# Substitutions in an antibody Fv against a helix-turn-helix protein

The target is a helix-turn-helix domain-containing protein from Rhizobiaceae.

Target sequence: MTPRDLLAWNVRKLRVQRGLSQERLALEAGLERVSISQLERKRVNLGIDSLGKIANVLDCKVCELLIEPADGEKAPTNLRRGRRP

Starting antibody Fv: VH: QVQLVQSGAEVKKPGSSVKVSCKASGYNSTRGNVNWVRQAPGQGLEYLGIIWIADGNTNYNEKFKGRVTITADKSTSTAYMELSSLRSEDTAVYYCARLVPNPASGGIREYVWGQGTMVTVSS VL: DVVMTQSPLSLPVTLGQPASISCRSSQSLVDSEGINLLYWFQQRPGQSPRRLIYQASNLDSGVPDRFSGSGSGTDFTLKISRVEAEDVGVYYCMQVYQVLRTFGQGTKLEIK

Here is the predicted structure of the unmutated complex.
Amino acid sequence: MTPRDLLAWNVRKLRVQRGLSQERLALEAGLERVSISQLERKRVNLGIDSLGKIANVLDCKVCELLIEPADGEKAPTNLRRGRRP
Amino acid sequence: QVQLVQSGAEVKKPGSSVKVSCKASGYNSTRGNVNWVRQAPGQGLEYLGIIWIADGNTNYNEKFKGRVTITADKSTSTAYMELSSLRSEDTAVYYCARLVPNPASGGIREYVWGQGTMVTVSS
Amino acid sequence: DVVMTQSPLSLPVTLGQPASISCRSSQSLVDSEGINLLYWFQQRPGQSPRRLIYQASNLDSGVPDRFSGSGSGTDFTLKISRVEAEDVGVYYCMQVYQVLRTFGQGTKLEIK
Repeated sequence: MTPRDLLAWNVRKLRVQRGLSQERLALEAGLERVSISQLERKRVNLGIDSLGKIANVLDCKVCELLIEPADGEKAPTNLRRGRRP
Repeated sequence: QVQLVQSGAEVKKPGSSVKVSCKASGYNSTRGNVNWVRQAPGQGLEYLGIIWIADGNTNYNEKFKGRVTITADKSTSTAYMELSSLRSEDTAVYYCARLVPNPASGGIREYVWGQGTMVTVSS
Repeated sequence: DVVMTQSPLSLPVTLGQPASISCRSSQSLVDSEGINLLYWFQQRPGQSPRRLIYQASNLDSGVPDRFSGSGSGTDFTLKISRVEAEDVGVYYCMQVYQVLRTFGQGTKLEIK
């Protein structure tokens, strides 16, 4: 997996575990609204400082954003949408 | 356990300034952001602004533009809100609040609020 | 700014009866992934606010399941299926869609 593949995988995994949408994570990190969407679509080359802001909100070290997934680990799925009662 | 402890109540004269502190314990205060909210007696909650700890960037409610300054000191785990040119209508309880991971929920973030700081502006 | 409008502003309820609080926003709070960026808070007398619900419908840890949230876009509802004495307080919706968060006016829930 490339660095962009690892970032897309781990950011989605970690933010979904913490209940954060892409836009919510971007806002909490002080990034542009589309930054996490662009990262997960592998469309952006974010600098180290931006990765630091993301890691800070996700309460992890920057290196955890680049960890190879376990063999056979399934790709992270997105958050569930809100529903009418 | 994450706690936010605010400085004590203050009585101020119109035209002066107040600086409220918010110290974090049980969590690395160099992470995330800090929100400031106030509540005048018998009134609703009013958002003042936010600071992102990593780069010190802020965003303020335009109602308070030019009068509110939010800062943070990473070395002391303390955020500050300063309100200048105080008026009687600034009499309120001032709160700081943060979203922090809750291990019991698998890391879902929950709000932790300070206890509030009463600021009374009277002549 | 996103304007948040709650109704009713005062809600007297008999113990054990249901309660319903409406919150409307001046614009959609749905993000690009279909997530509603709205929180509900409870403020008991003399206390700091406490979040009950995040993303319109998800209960925070330790919140009783008699509380529920629903709605999407611009219209949201907080429900209490059976009001208890400890539910007395003021309830606020807050949008977290924009950088500048804004609250509704609050709904004061009282036992009649």

The site spans target helices and loops, mainly from Arg15 to Arg33 and Lys53 to Cys60, with a further segment around Asn78 to Arg81. It mixes acidic side chains (Glu23, Glu28, Asp59) with basic ones (Arg18, Arg24, Lys53) and nonpolar ones (Leu20, Leu27). At the start, the heavy chain lies over target Arg18, Glu28 and Asp59, while the light chain covers Ser21 to Arg24 and reaches Arg33 and Arg81.

Binder residues are labelled heavy or light and numbered sequentially along each chain; all others belong to the target. Each mutant is compared with the parent, the best design up to that point. The structures and binding outcomes are all predictions, with no measurements behind them.

## Heavy Asn33Asp

With heavy Asn33Asp, the binder is predicted to rank alongside the parent. The asparagine hydrogen-bonds to the backbone and side chain of target Glu28, whereas aspartate puts a like charge beside it. New contacts, including a hydrogen bond from heavy Ser29 to target Asp59, may compensate. The parent stays.

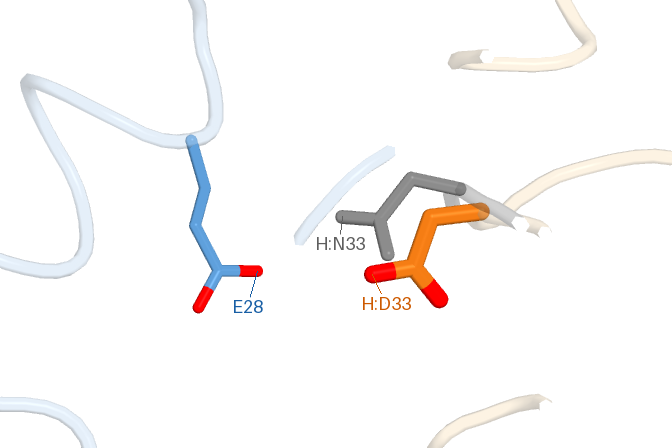
Heavy Asn33Asp by target Glu28, with the old binder laid onto the new pose, the old side chain gray, the new one orange and the target blue. Dashes in these pictures mark polar contacts in a single prediction; the text goes by what most predictions agree on, which may be fewer bonds.

## Light Tyr39Gln

According to the model, light Tyr39Gln likely has little effect on binding. Tyrosine hydrogen-bonds to target Arg24, and the shorter glutamine makes no lasting contact. That bond seems dispensable, or is offset by a new one from light Gln55 to the target Gly19 backbone. Tyrosine is retained.

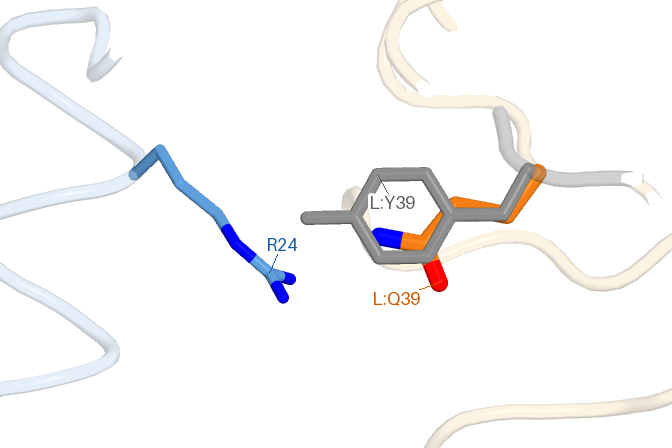
Light Tyr39Gln with target Arg24.

## Light Ser32Gly/Tyr54Leu

For light Ser32Gly/Tyr54Leu, predicted binding deteriorates, and the pair is dropped. In the parent, light Ser32 hydrogen-bonds to target Glu23 through both backbone and hydroxyl, and light Tyr54 grazes target Gly19. The mutant cannot be placed reliably. Losing the hydroxyl is a plausible cost, but neither substitution is isolated.

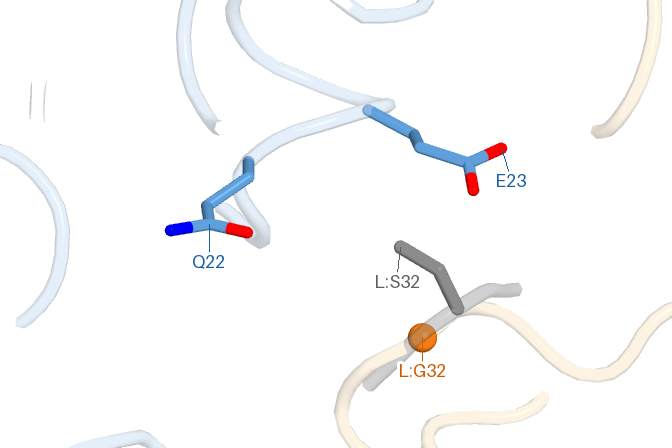
Light Ser32Gly laid onto the parent's pose, with target Gln22 and Glu23.

## Heavy Gly107Trp

The heavy Gly107Trp mutant's modelled grip is about as tight as before. Glycine in this CDR-H3 position skims target Gln17 and Arg18, and tryptophan only skims Arg18 and Asp59. There appears to be room for the ring but little for it to pack against. The parent is unchanged.

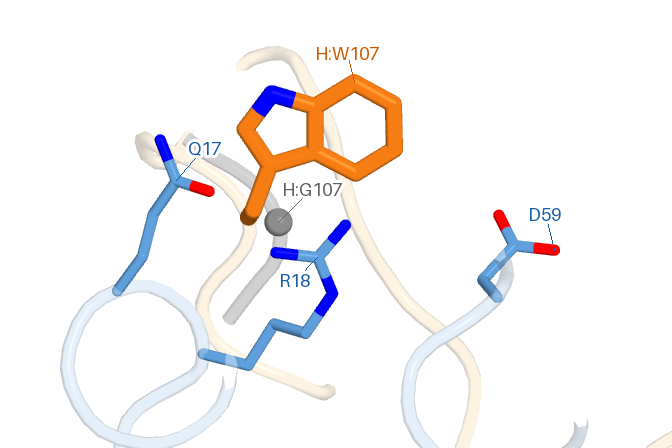
Heavy Gly107Trp with target Gln17, Arg18 and Asp59.

## Heavy Ile53Thr

Heavy Ile53Thr behaves in the model as an improved binder and becomes the parent. Isoleucine has no stable target contact, while threonine lightly touches Asn56. Nearby, the heavy Gly32 backbone gains a hydrogen bond to target Asn56 and heavy Ala54 settles against target Lys53, although heavy Arg109 leaves target Val57. A smaller, polar residue may let CDR-H1 and CDR-H2 sit better on this helix.

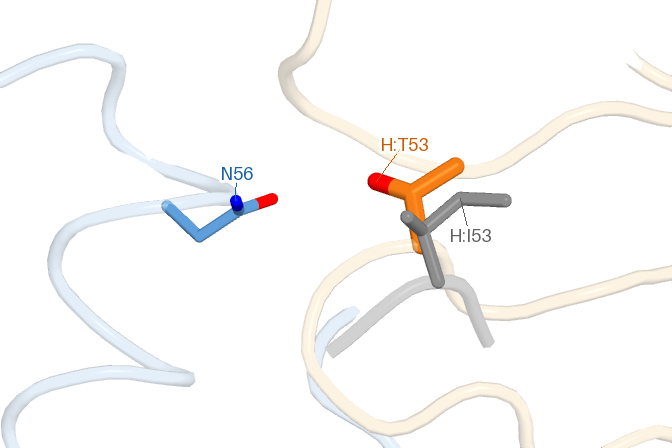
Heavy Ile53Thr with target Asn56.

## Light Glu33Asp

The predicted outcome for light Glu33Asp is a loss, so glutamate stays. Both acids hydrogen-bond to target Asn78 and the Gln22 backbone. Aspartate, one methylene shorter, gives up the salt bridge to target Arg15 while adding contacts with Ser21 and Arg81. Its shorter reach may matter in this parent.

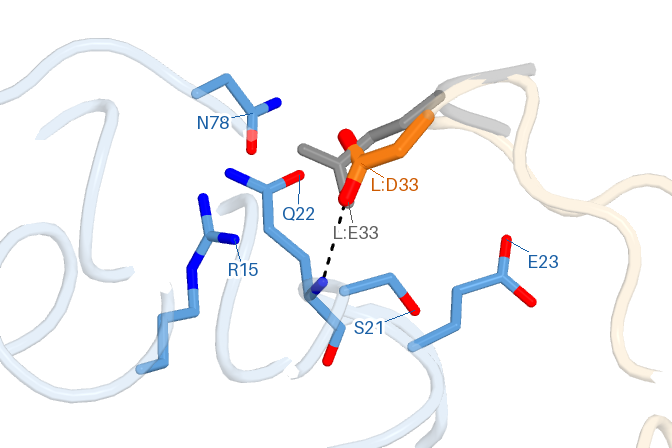
Light Glu33Asp with target Arg15, Ser21, Gln22, Glu23 and Asn78.

## Heavy Arg31Lys/light Gln98Phe

With heavy Arg31Lys/light Gln98Phe, the binder is predicted to rank above the parent, and both substitutions carry forward. Lysine keeps arginine's packing against target Asp59 and its hydrogen bond to the Cys60 backbone, but lacks the Asp59 salt bridge. Light residue 98 only brushes target Arg24 and Arg33 in either form. Elsewhere, heavy Thr53 gains a hydrogen bond to target Asn56, and heavy Pro101 meets target Arg18. Neither substitution can be credited alone.

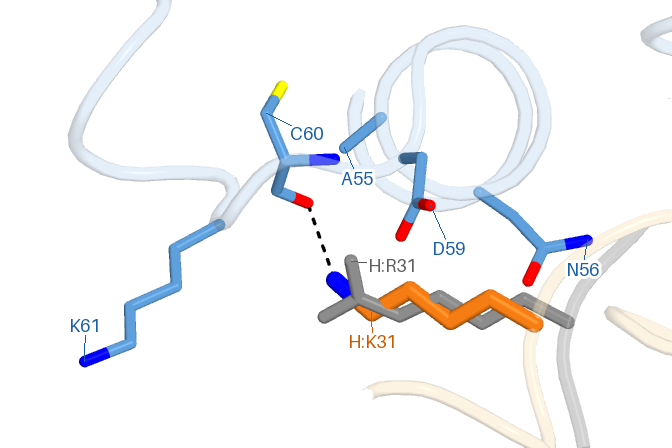
Heavy Arg31Lys with target Ala55, Asn56, Asp59, Cys60 and Lys61.

## Heavy Lys31Asp/Gly107Ile

The model indicates that heavy Lys31Asp/Gly107Ile greatly diminishes binding, and the pair is discarded. No dependable pose emerges. Aspartate replaces a lysine resting on target Asp59, so repulsion is a reasonable guess. However, branched isoleucine could also strain CDR-H3 near target Gln17 and Arg18, even though tryptophan is tolerated there.

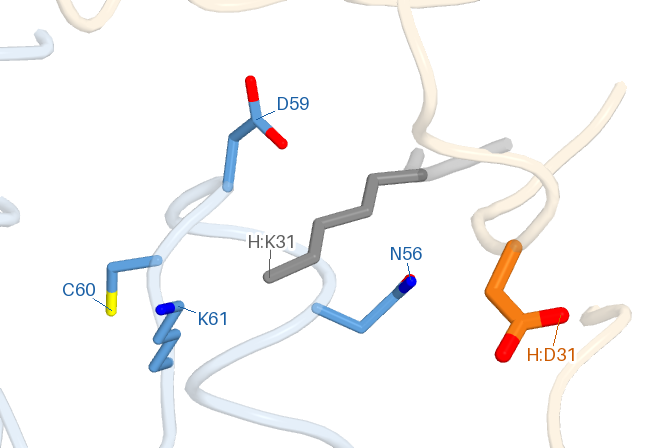
Heavy Lys31Asp with target Asn56, Asp59, Cys60 and Lys61.

## Light Glu33Lys

For light Glu33Lys, predicted binding deteriorates sharply. The parent's glutamate pairs with target Arg15 and hydrogen-bonds to Gln22 and Asn78; the mutant's placement is too uncertain to assign contacts. A positive charge probably suits this arginine-rich region poorly. The parent stands.

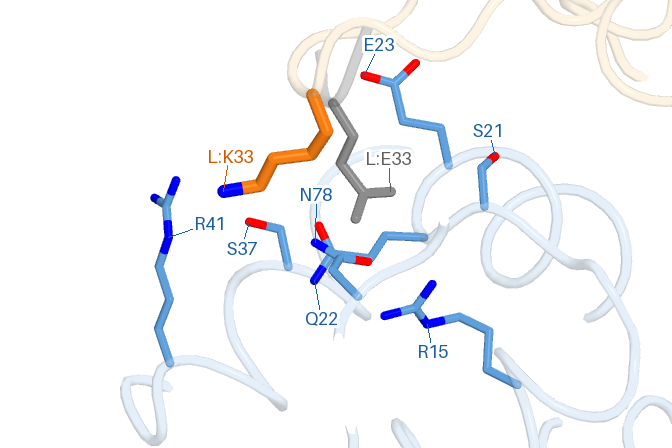
Light Glu33Lys with target residues including Arg15, Gln22, Arg41 and Asn78.

## Heavy Trp52Arg/light Glu33Asp

The heavy Trp52Arg/light Glu33Asp mutant's computed grip is about the same as the parent's, and it is not adopted. Arginine still rests on target Ala29 but loses tryptophan's hydrogen bonds to the Leu27 and Glu28 backbones. Aspartate again lacks the salt bridge to target Arg15. New CDR-H1 hydrogen bonds to target Asn56 and Asp59 may offset the cost that aspartate shows alone in an earlier parent.

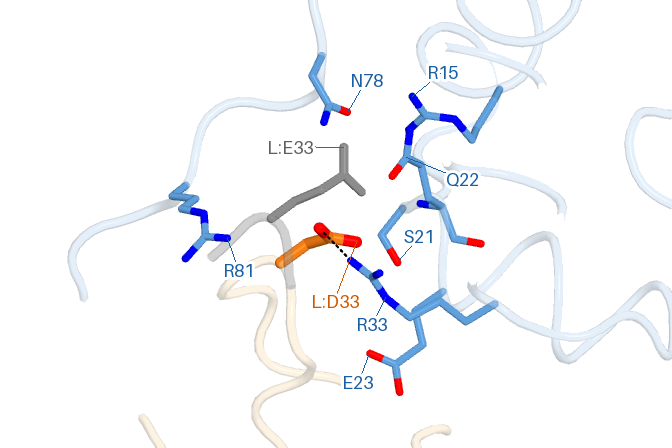
Light Glu33Asp with target residues including Arg15, Ser21, Gln22 and Asn78.

## Heavy Trp52Arg

Heavy Trp52Arg alone behaves in the model as the parent's equal, so tryptophan remains. Arginine preserves the packing against target Ala29 and Gly30, and new bonds elsewhere to Asn56 and Asp59 may replace those of the indole. Light Glu33 also loses its salt bridge to target Arg15, which suggests that this bridge alone does not explain the preference for glutamate.

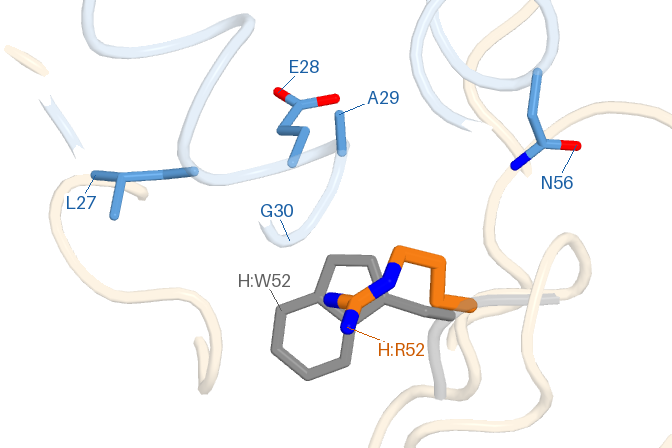
Heavy Trp52Arg with target Leu27, Glu28, Ala29, Gly30 and Asn56.

## Light Gln55Val

The computed outcome for light Gln55Val is a loss, and it is set aside. Glutamine lies loosely against target Gly19, Leu20, Ser21 and Leu79, while valine holds no consistent contact. A longer, polar side chain may fit this edge better, although such faint contacts are thin evidence.

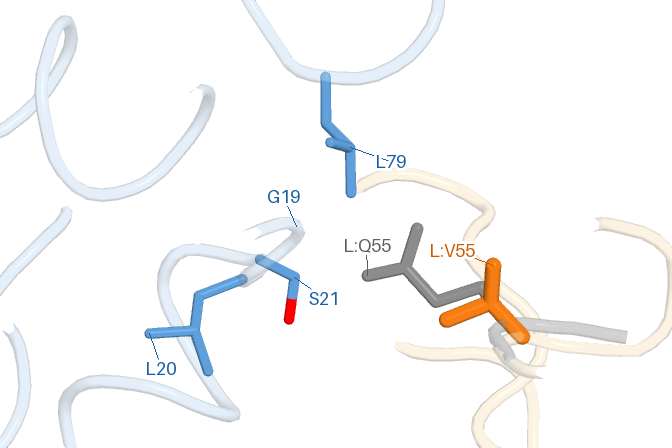
Light Gln55Val with target Gly19, Leu20, Ser21 and Leu79.

## Heavy Asn33His

With heavy Asn33His, the binder is predicted to rank far below the parent. In this parent, asparagine hydrogen-bonds to the target Glu28 backbone; histidine engages the side chain instead. Heavy Lys31 also loses its hold on target Asp59 and Cys60. Since aspartate is tolerated in the starting design, the ring's bulk is the likelier problem. Asparagine stays.

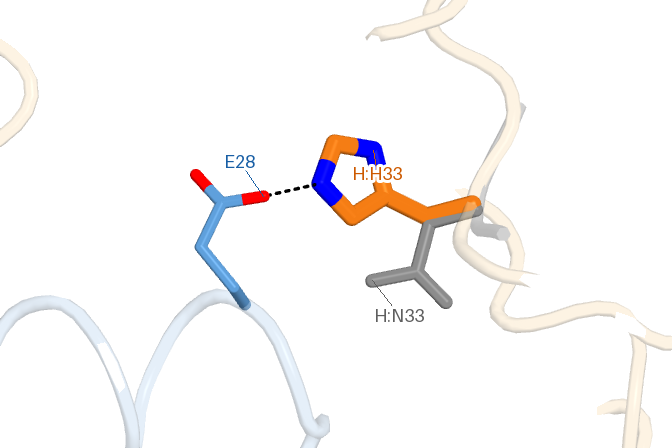
Heavy Asn33His by target Glu28, with the old binder laid onto the new pose.

## Heavy Gly106Asp

By the model's account, heavy Gly106Asp likely weakens binding severely, and glycine is kept. Either residue scarcely reaches target Gln17, so direct contacts do not explain the result. However, heavy Ile108 loses its backbone hydrogen bond with target Gln17, and heavy Pro101 leaves target Arg18. CDR-H3 may need glycine's conformational freedom here.

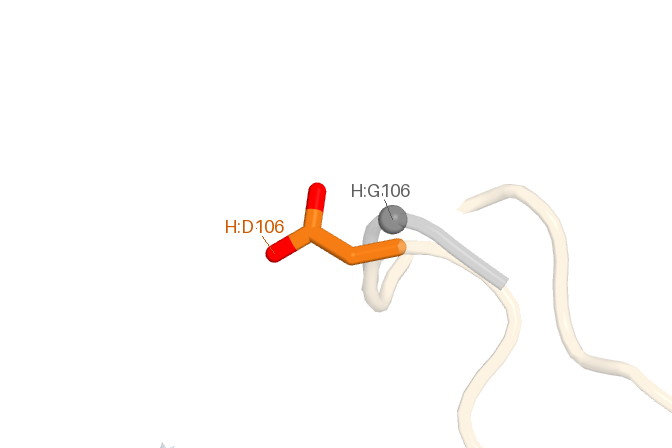
Close-up of heavy Gly106Asp.

## Light Tyr54Trp

For light Tyr54Trp, predicted binding declines, leaving the parent in place. The larger framework residue packs against target Gly19, which tyrosine only grazes. Yet heavy Ile108 and heavy Arg109 lose their backbone hydrogen bonds with target Gln17 and Arg18. The extra packing seems to come at the expense of CDR-H3.

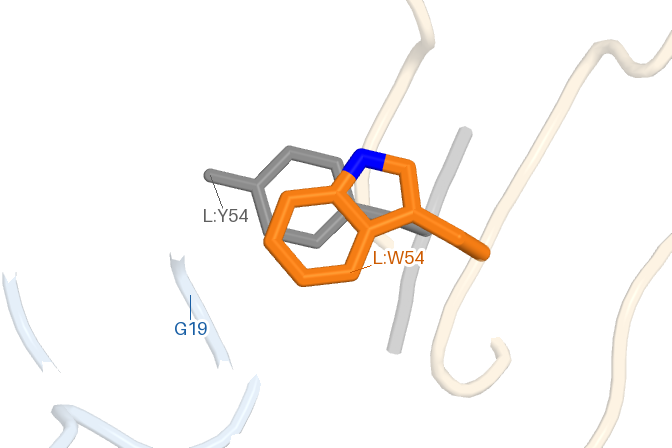
Light Tyr54Trp with target Gly19.

## Heavy Leu99Ile

The heavy Leu99Ile mutant's modelled grip is looser than before, so leucine remains. Both isomers make only marginal contact with target Glu28, which explains little. Branching closer to the backbone may shift neighbouring loops, consistent with the lost hydrogen bond from heavy Thr53 to target Asn56.

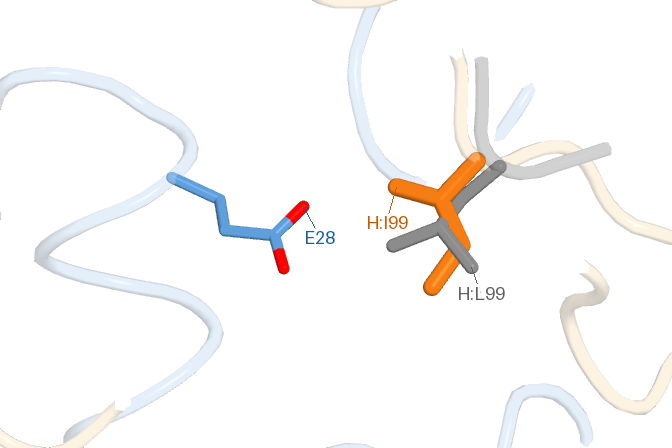
Heavy Leu99Ile with target Glu28.

## Light Tyr97Pro

Light Tyr97Pro behaves in the model as a badly compromised binder and is not kept. Tyrosine packs against target Arg33 and hydrogen-bonds to it through its own backbone. Proline merely brushes target Glu23, Leu27 and Arg33. It removes the aromatic surface and restricts the backbone, probably reshaping CDR-L3.

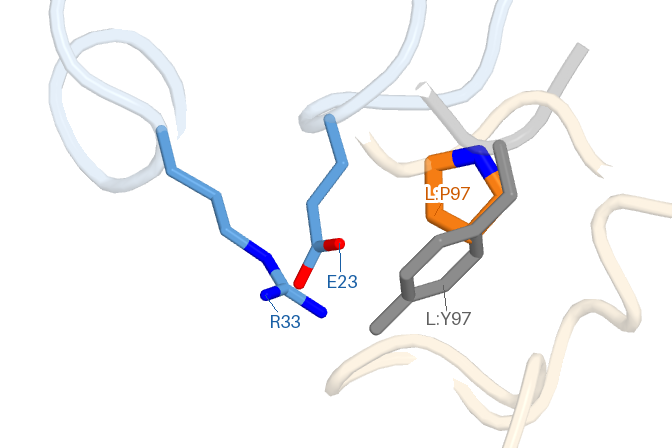
Light Tyr97Pro with target Glu23 and Arg33.

## Heavy Arg109Leu

The predicted outcome for heavy Arg109Leu is a large gain, and it becomes the parent. Leucine gives up arginine's salt bridge to target Glu28 but keeps the backbone hydrogen bond with Arg18 and the packing against Arg18 and Leu20. Heavy Asn33 gains a hydrogen bond to target Glu28, as does the heavy Gly107 backbone to target Arg18. Leucine plausibly suits the nonpolar surface of target Leu20 while removing a like charge near Arg18. Target Glu28 still has light Arg101 as a partner.

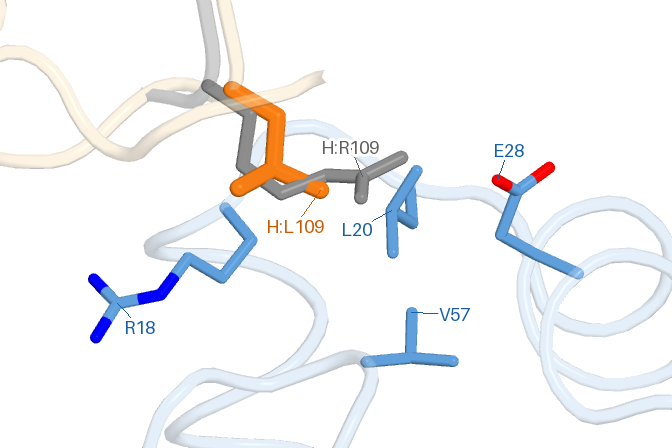
Heavy Arg109Leu with target Arg18, Leu20, Glu28 and Val57.

## What this target wants from a binder

The best design carries heavy Arg31Lys/Ile53Thr/Arg109Leu and light Gln98Phe. It is predicted to bind far better than the start, with a confidently modelled interface.

Final sequence: VH: QVQLVQSGAEVKKPGSSVKVSCKASGYNSTKGNVNWVRQAPGQGLEYLGIIWTADGNTNYNEKFKGRVTITADKSTSTAYMELSSLRSEDTAVYYCARLVPNPASGGILEYVWGQGTMVTVSS VL: DVVMTQSPLSLPVTLGQPASISCRSSQSLVDSEGINLLYWFQQRPGQSPRRLIYQASNLDSGVPDRFSGSGSGTDFTLKISRVEAEDVGVYYCMQVYFVLRTFGQGTKLEIK

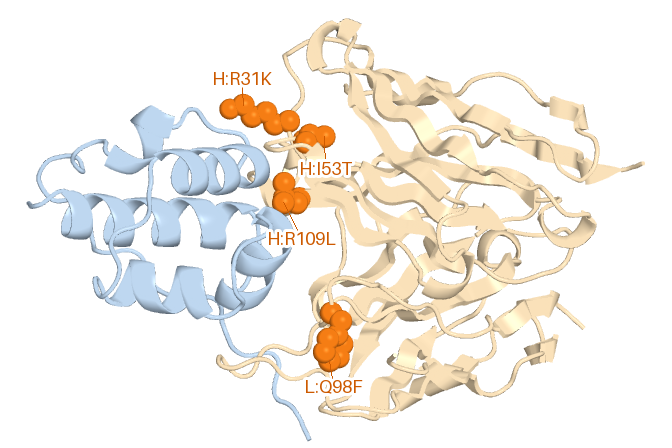
The whole final complex, with the target pale blue, the binder pale orange and side chains that differ from the start as orange spheres.

In CDR-H3, the predictions favor backbone pairing with target Gln17 and Arg18, with nonpolar leucine at heavy 109, glycine at heavy 106 and leucine at heavy 99. They favor compact polar residues at heavy 53 and heavy 33, facing target Asn56 and Glu28 respectively. Heavy 52 accepts tryptophan or arginine against target Ala29. Lysine at heavy 31, beside target Asp59, is favored together with phenylalanine at light 98.

On the light chain, the predictions favor glutamate at light 33, near target Gln22 and Asn78, and tyrosine at light 97, against target Arg33. Light Tyr54 and light Gln55 are preferred despite their faint contacts. Light Ser32 hydrogen-bonds to target Glu23, and salt bridges link heavy Asp55 to target Lys53 and light Arg101 to target Glu28, though no mutant isolates their value.

The predictions argue most strongly against lysine at light 33, histidine at heavy 33, aspartate at heavy 106, proline at light 97 and the heavy Lys31Asp/Gly107Ile pair. Charged as this site is, they appear to reward well-seated loops and backbone hydrogen bonds more than keeping every salt bridge.